The nanobody studied here covers a surface of the human protein tyrosine phosphatase PTPN20 made mostly of loops, where charged side chains lie among aromatic and aliphatic ones and a helix contributes a glutamate. All structures and binding outcomes below are computational predictions, not assay results.

Target sequence: IMQEFMALELKNLPGEFNSGNQPSNREKNRYRDILPYDSTRVPLGKSKDYINASYIRIVNCGEEYFYIATQGPLLSTIDDFWQMVLENNSNVIAMITREIEGGIIKCYHYWPISLKKPLELKHFRVFLENYQILQYFIIRMFQVVEKSTGTSHSVKQLQFTKWPDHGTPASADSFIKYIRYARKSHLTGPMVVHCSAGIGRTGVFLCVDVVFCAIVKNCSFNIMDIVAQMREQRSGMVQTKEQYHFCYDIVLEV

Starting nanobody: EVQLVESGGGVVQPGGSLRLSCAASGFIVREYELYWYRQAAGIERELIASITSGGSTNYADSVKGRFTISRDNSENTMYLQMNSLRAEDTGLYYCVKGYRSYYDERYHLDHWGQGTLVTVSS

Predicted complex (target, then binder):
């Protein structure tokens, strides 16, 4: 496990971060040093405007699993986030963070606060239709209306609330249930997955989701290969050796 | 473009109070860690107070209990309330915007205002 992680860390990947580094886009990044590759970034609209988000395609046993890995939205990027979700026809958002951890904002509250008042955005109106608070995560059902067309989209957000401030969960059980529920909820488009930076917890989610799908299909899988594929498409996916080890720990519990 | 404009400096007697303001443009103050630095003549710039994006505050020992950093997200403005002022509080006060680096886990200073002068004299 240690040698595998070291090999992943030493691999030189040819990729550029020009769009995220442009002065006009600098303030759209939660962390200045966590940027999408130009080749895999998610464009917004016809002008291919910038958001800190990456397309991730993972191939295992001839199956392709499609995700958007992104940072936790900033107040200034909420409109862009919902535009991305709608333009890609995604029906699932997996949020693997609390809004504030250790006194630091990890992700802005980008959804409507109550059932009574929609979130009014520049181009969209977002309604909270219902929610359910479970032991390990919160399920929120949204109806998103594009103002110009009246077109309506259903989106399910799944917020995992049990990731500790430091390290990884002591027990994998709650995270396993969360991932399985997210996969069962998926209908259209890439699954949108984010934490704060969109690389650490997000990387663990993607890796484990692919492994679970492989197990269900009685297919082989290789965690090192899955993580290598992710890192070609968004730099630093599965950030730490502890997170990498946790991917193996989760597999052993299944 | 990022801009930080301080105001509210002036001359005040010992024991007096001042409120400094920092009007920000080109970014949203709620999203960043913000700082007040001070520089007395012939001395290095000194960190006086900070406020994180989540609202947590820190103060230099020399100003604890006398100074309060705050912000108004609706006005996109940061404040420093300075009470019980002393002669040693005299200096040029800077509003500073930081950014967070993920890998080195440190806050870095990004942009500085021009400063506003505070003079505490009898």
């Amino acid at each position: 496990i240690m040698q595998e992680f070291m090999a992943l860390e030493l691999k030189n990947l040819p990729g550029e971060f020009n769009s995220g580094n442009q002065p006009s886009n600098r303030e759209k990044n939660r962390y200045r040093d966590i940027l999408p590759y130009d080749s895999t970034r998610v464009p917004l609209g016809k002008s291919k405007d910038y958001i800190n988000a990456s397309y991730i395609r993972i191939v295992n046993c001839g199956e392709e699993y499609f995700y958007i890995a992104t940072q936790g939205p900033l107040l200034s990027t909420i409109d862009d986030f919902w535009q991305m979700v709608l333009e890609n026809n995604s029906n699932v958002i997996a949020m693997i963070t609390r809004e504030i951890e250790g006194g630091i904002i990890k992700c802005y509250h980008y959804w409507p606060i109550s059932l009574k008042k929609p979130l009014e955005l520049k181009h969209f109106r977002v309604f909270l239709e219902n929610y359910q608070i479970l032991q390990y995560f919160i399920i929120r059902m949204f109806q998103v209306v594009e103002k110009s067309t009246g077109t309506s989209h259903s989106v399910k957000q799944l917020q995992f609330t049990k990731w500790p401030d430091h390290g990884t969960p002591a027990s994998a059980d709650s995270f396993i249930k969360y991932i399985r529920y997210a996969r069962k909820s998926h209908l259209t488009g890439p699954m949108v997955v984010h934490c704060s930076a969109g690389i650490g917890r997000t990387g663990v989610f993607l890796c484990v989701d692919v492994v679970f799908c492989a197990i269900v299909k009685n297919c082989s899988f290789n965690i090192m290969d899955i993580v290598a594929q992710m890192r070609e498409q968004r730099s630093g996916m599965v950030q730490t050796k502890e997170q990498y080890h946790f991917c193996y720990d989760i597999v052993l519990e299944v | 473009e990022v801009q930080l404009v301080e105001s509210g400096g002036g001359v005040v007697q010992p024991g007096g109070s001042l409120r400094l303001s920092c009007a920000a443009s080109g970014f949203i103050v709620r999203e960043y860690e913000l700082y007040w630095y001070r520089q007395a003549a012939g001395i290095e710039r000194e960190l006086i107070a900070s406020i994180t994006s989540g609202g947590s505050t820190n103060y230099a020992d020399s100003v604890k209990g006398r100074f309060t950093i705050s912000r108004d997200n609706s006005e996109n403005t940061m404040y420093l309330q300075m009470n019980s002022l002393r002669a040693e509080d005299t200096g040029l006060y800077y509003c500073v915007k930081g950014y967070r680096s993920y890998y080195d886990e440190r806050y870095h200073l990004d942009h500085w205002g021009q400063g506003t002068l505070v003079t505490v004299s009898s």

Numbering is sequential along each chain rather than following an antibody scheme, and residues belong to the binder unless labelled as the target's. Initially, CDR1 meets target Glu27, Leu74 to Ser76 and Tyr108, while CDR2 meets target Gly103 and Ile105. CDR3 runs along target Tyr31 to Ile34 and reaches target Ala197, Ile199 and Gln239. Each variant is compared with its parent, the best design so far.

## Variant 1: G54Y, S101L

Put simply, G54Y with S101L is predicted to leave binding about as tight as before. In CDR2, Tyr54 rests against target Gly103 and Ile104. In CDR3, Leu101 trades serine's hydrogen bond to target Asp33 for packing against target Arg32 and Asp33. Hydrogen bonds from Glu31 and Thr52 to the target backbone also disappear, so gains and losses may cancel. The parent stays.

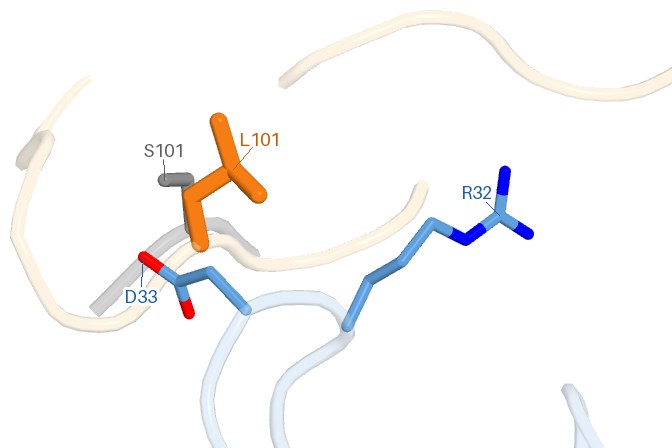
S101L is shown with the old side chain in gray, the new in orange, and target Arg32 and Asp33 in blue. Only one of the repeated predictions is pictured each time, with dashes for its possible hydrogen bonds; the discussion ignores those that don't recur across predictions.

## Variant 2: I28T, R30L, Y32W

The predicted affinity with I28T, R30L and Y32W, all in CDR1, is an improvement over the parent. Trp32 packs against target Glu27, where tyrosine made a hydrogen bond, and Lys97 gains packing there too. This may outweigh the looser fit of Thr28 on target Leu75 and Ser76 and the loss of Arg30's contact with target Tyr108, though no substitution is tested alone. All three carry forward.

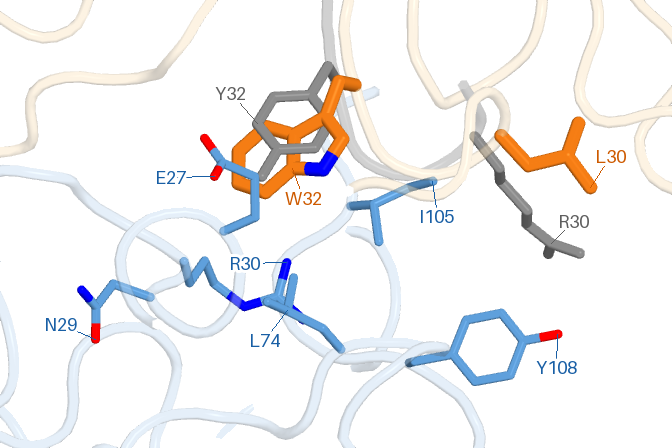
Y32W and R30L are shown with target residues including Glu27, Leu74 and Tyr108.

## Variant 3: W32Y, E105S

Checked in silico, W32Y with E105S looks like a downgrade. Tyr32 hydrogen-bonds to target Glu27, but positions 32 and 97 no longer pack against it. The lost packing may matter in this parent, yet E105S in CDR3 could contribute despite making no lasting target contact. Neither is kept.

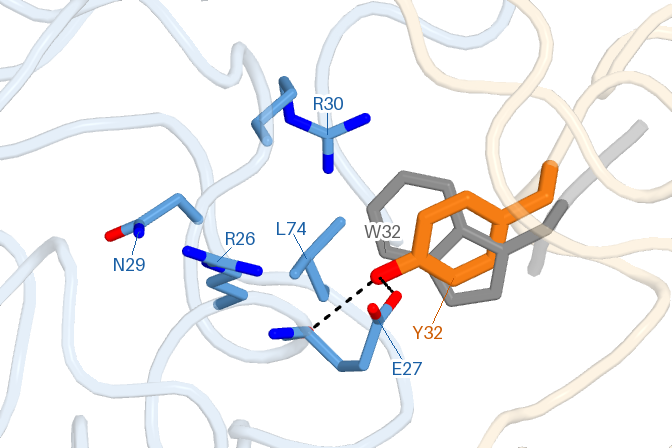
W32Y is shown with target residues including Arg26, Glu27 and Asn29.

## Variant 4: L30Y, W32Y, S53D, G54S, Y107W

Together, L30Y, W32Y, S53D, G54S and Y107W seem to help predicted binding greatly. Asp53 and Ser54 settle against target Ile105, which their smaller predecessors only grazed, and Ser54 hydrogen-bonds to the backbone of target Gly103. Arg100 gains a hydrogen bond to the backbone of target Ile105 while losing its packing on target Ile104. This time Tyr32 both packs against target Glu27 and bonds to its backbone. Positions 30 and 107 make no stable contact.

A closer fit along the target loop around Ile105 is a plausible explanation, since short polar side chains can fill gaps beside exposed backbone. The credit belongs to the whole set, which forms the new parent.

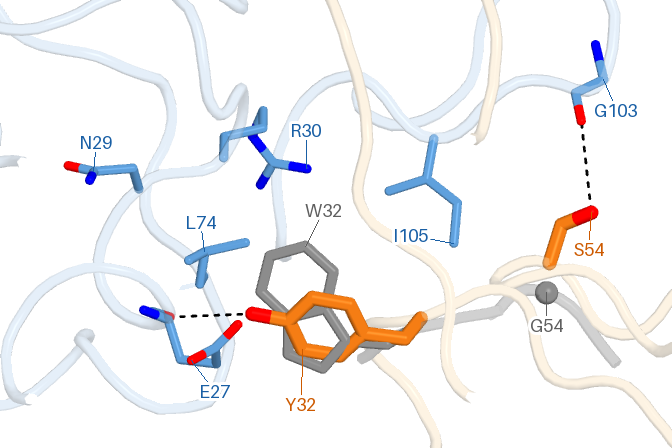
W32Y and G54S are shown with target residues including Glu27, Gly103 and Ile105.

## Variant 5: K97E, Y102R

In short, K97E and Y102R in CDR3 are predicted to make the binder stick far less tightly. The model cannot place it reliably, so only the old contacts offer clues. Lys97 forms a salt bridge with target Glu27, which a glutamate would be expected to repel. Tyr102 nestles among target Tyr31, Ile34, Ala197, Ile199 and Gln239, a largely nonpolar pocket that probably suits charged arginine poorly. Both substitutions are dropped.

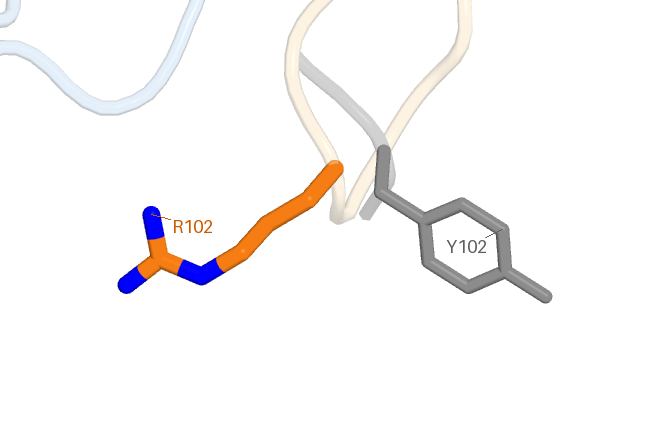
Y102R is shown with the old binder laid onto the new pose and no target residue near enough to draw.

## Variant 6: Y30L, V96A, K97R

Computed affinity with Y30L, V96A and K97R shows a steep decline from the parent. Arg97 keeps the salt bridge to target Glu27, but packing on that glutamate from positions 2, 27 and 97 is lost, despite new hydrogen bonds from Leu30, Tyr32 and Tyr99. The bulkier arginine may disturb this cluster, or Ala96, which has no steady target contact, may give the base of CDR3 less support. The parent stands.

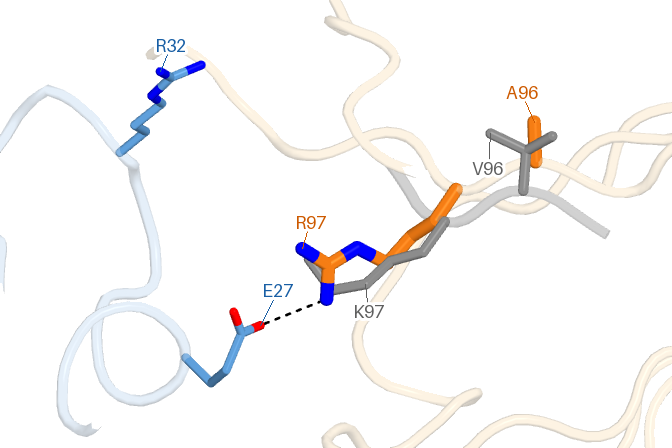
K97R and V96A are shown with target Glu27 and Arg32.

## Variant 7: Y30T, H108Y

Modelled together, Y30T and H108Y look like a wash. Thr30 only brushes target Leu75, and CDR3 position 108 holds no contact before or after, which fits a peripheral role for both. Neither is retained.

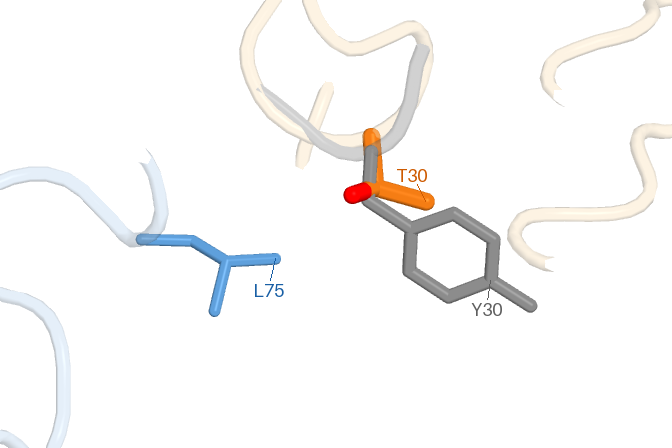
Y30T is shown with target Leu75.

## Variant 8: Y30L, L109F

The Y30L and L109F substitutions seem to do next to nothing for predicted binding. Leu30 skims target Leu75, while the new aromatic ring at CDR3 position 109 finds no partner on the target. The parent is unchanged.

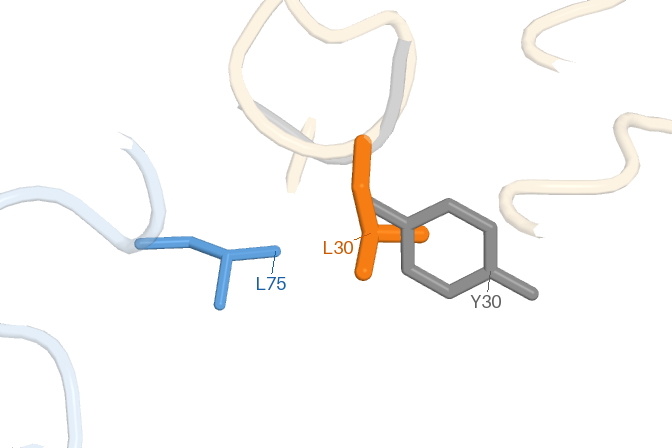
Y30L is shown with target Leu75.

## Variant 9: Y30L, T52R

Put simply, Y30L with T52R is expected to make the binder stick slightly more tightly. Leu30 again just reaches target Leu75, and neither threonine nor arginine at CDR2 position 52 engages the target steadily. The contacts do not explain this small gain. Both substitutions carry forward.

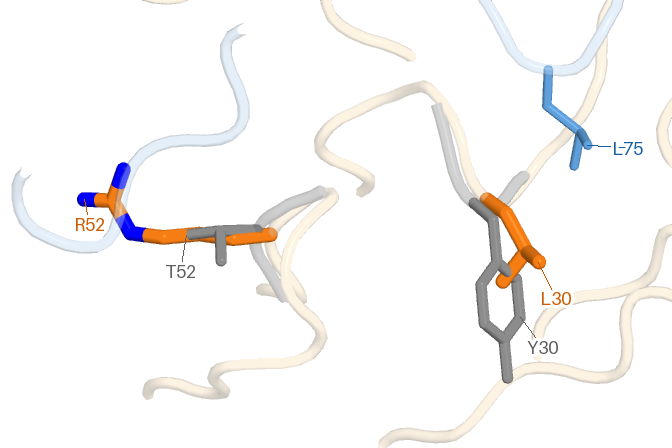
Y30L and T52R are shown with target Leu75.

## Variant 10: T28I, S101T

For T28I with S101T, predicted affinity registers a slight improvement over the parent. Ile28 restores packing on target Leu75 and Ser76, and Thr101 packs against target Asp33 in place of serine's hydrogen bond. A little more nonpolar contact may help at either site. Both are kept.

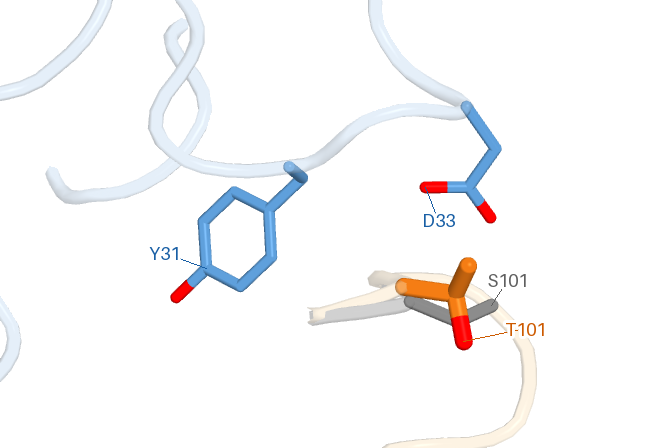
S101T is shown with target Tyr31 and Asp33.

## Variant 11: E31Q, Y32R, Y99G, T101I

Checked in silico, the combination of E31Q, Y32R, Y99G and T101I looks like a major downgrade. No dependable pose emerges. In the parent, Glu31 hydrogen-bonds to target Leu75 and Ser76, while Tyr32, Tyr99 and Thr101 lie against target Glu27, Arg32 and Asp33, respectively. Disturbing CDR1 and CDR3 together may remove too much support, but no single substitution can be blamed. All are discarded.

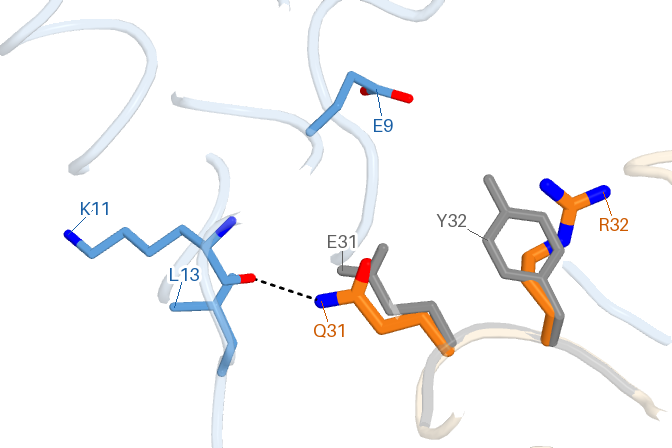
E31Q and Y32R are shown with target Glu9, Lys11 and Leu13, with the old binder laid onto the new pose.

## Variant 12: L30R, E33H, R52T, R106K, H111V

The L30R, E33H, R52T, R106K and H111V substitutions seem to help predicted binding a little. Arg30 lightly touches target Leu75 and Tyr108. The other positions, spread across the CDRs, make no persistent contact, so the interface offers no clear reason. This variant becomes the parent.

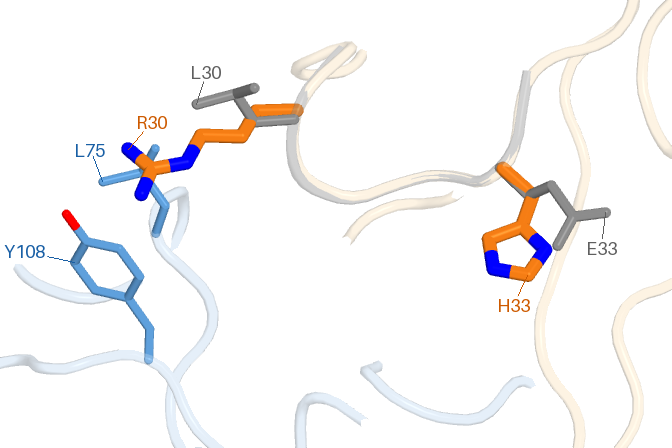
L30R and E33H are shown with target Leu75 and Tyr108.

## Variant 13: E31M

In plain terms, E31M leaves the modelled binder sticking about as tightly as before. Methionine gives up glutamate's hydrogen bonds but lies along target Leu74, Leu75 and Ser76, while Tyr32 and Lys97 lose packing on target Glu27. Nonpolar contact with the leucines may offset these losses. Glu31 stays.

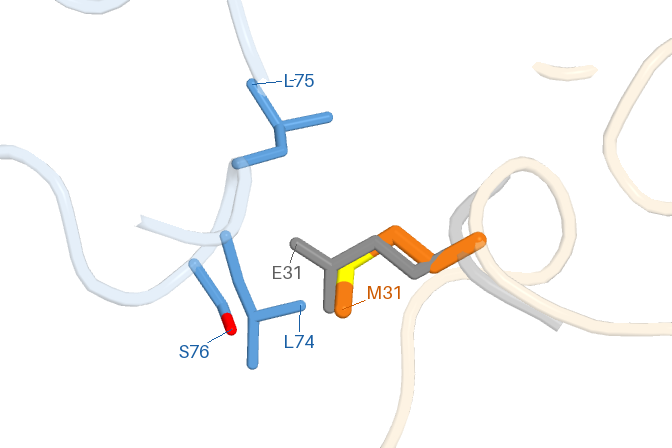
E31M is shown with target Leu74, Leu75 and Ser76.

## Variant 14: Y32K, Y102N

Predicted affinity with Y32K and Y102N falls far below the parent's. The bound pose becomes uncertain, so new contacts cannot be read. Lys32 lacks the ring that rests on target Glu27, and Asn102 is probably too small and polar to fill tyrosine's pocket. Either could be responsible, and neither is kept.

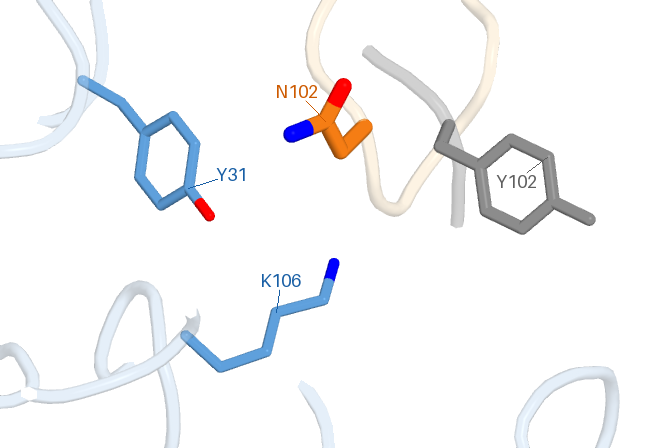
Y102N is shown with target Tyr31 and Lys106, with the old binder laid onto the new pose.

## The resulting design

Variant 12 is the best design overall, predicted to bind far better than the start. Its net substitutions are E33H, S53D, G54S, S101T, R106K, Y107W and H111V.

Final sequence: EVQLVESGGGVVQPGGSLRLSCAASGFIVREYHLYWYRQAAGIERELIASITDSGSTNYADSVKGRFTISRDNSENTMYLQMNSLRAEDTGLYYCVKGYRTYYDEKWHLDVWGQGTLVTVSS

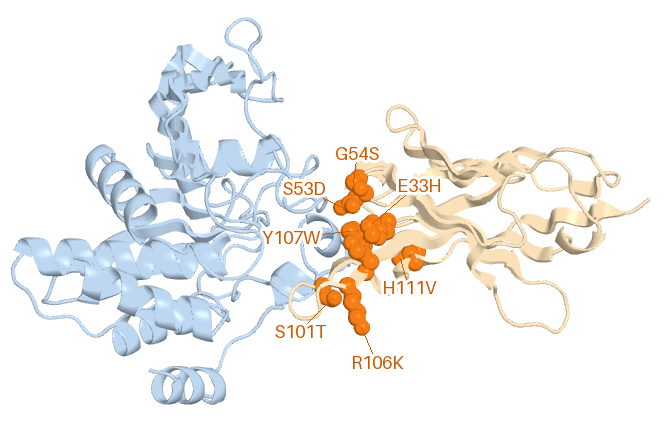
The whole final complex is shown with the target in pale blue, the binder in pale orange and side chains that differ from the start as orange spheres.

The predictions favor a CDR3 with aromatic Tyr102 in the pocket around target Tyr31, Ile34 and Ile199, and with the backbone of residues 102 and 103 hydrogen-bonded to target Asp33. They favor complementary charges backed by aromatic packing: Lys97 and a ring at position 32 against target Glu27, and Asp110 and Tyr99 against target Arg32. The best design also sets short polar residues at 53 and 54 against target Ile105, threonine at 101 against target Asp33, and isoleucine at 28 against target Leu75. Position 31 accepts glutamate or methionine, and position 30 tolerates varied side chains.

The predictions disfavor combinations that replace Lys97, even with arginine, or strip the rings from positions 32, 99 or 102. Every large predicted loss includes such a substitution, although none is tested alone.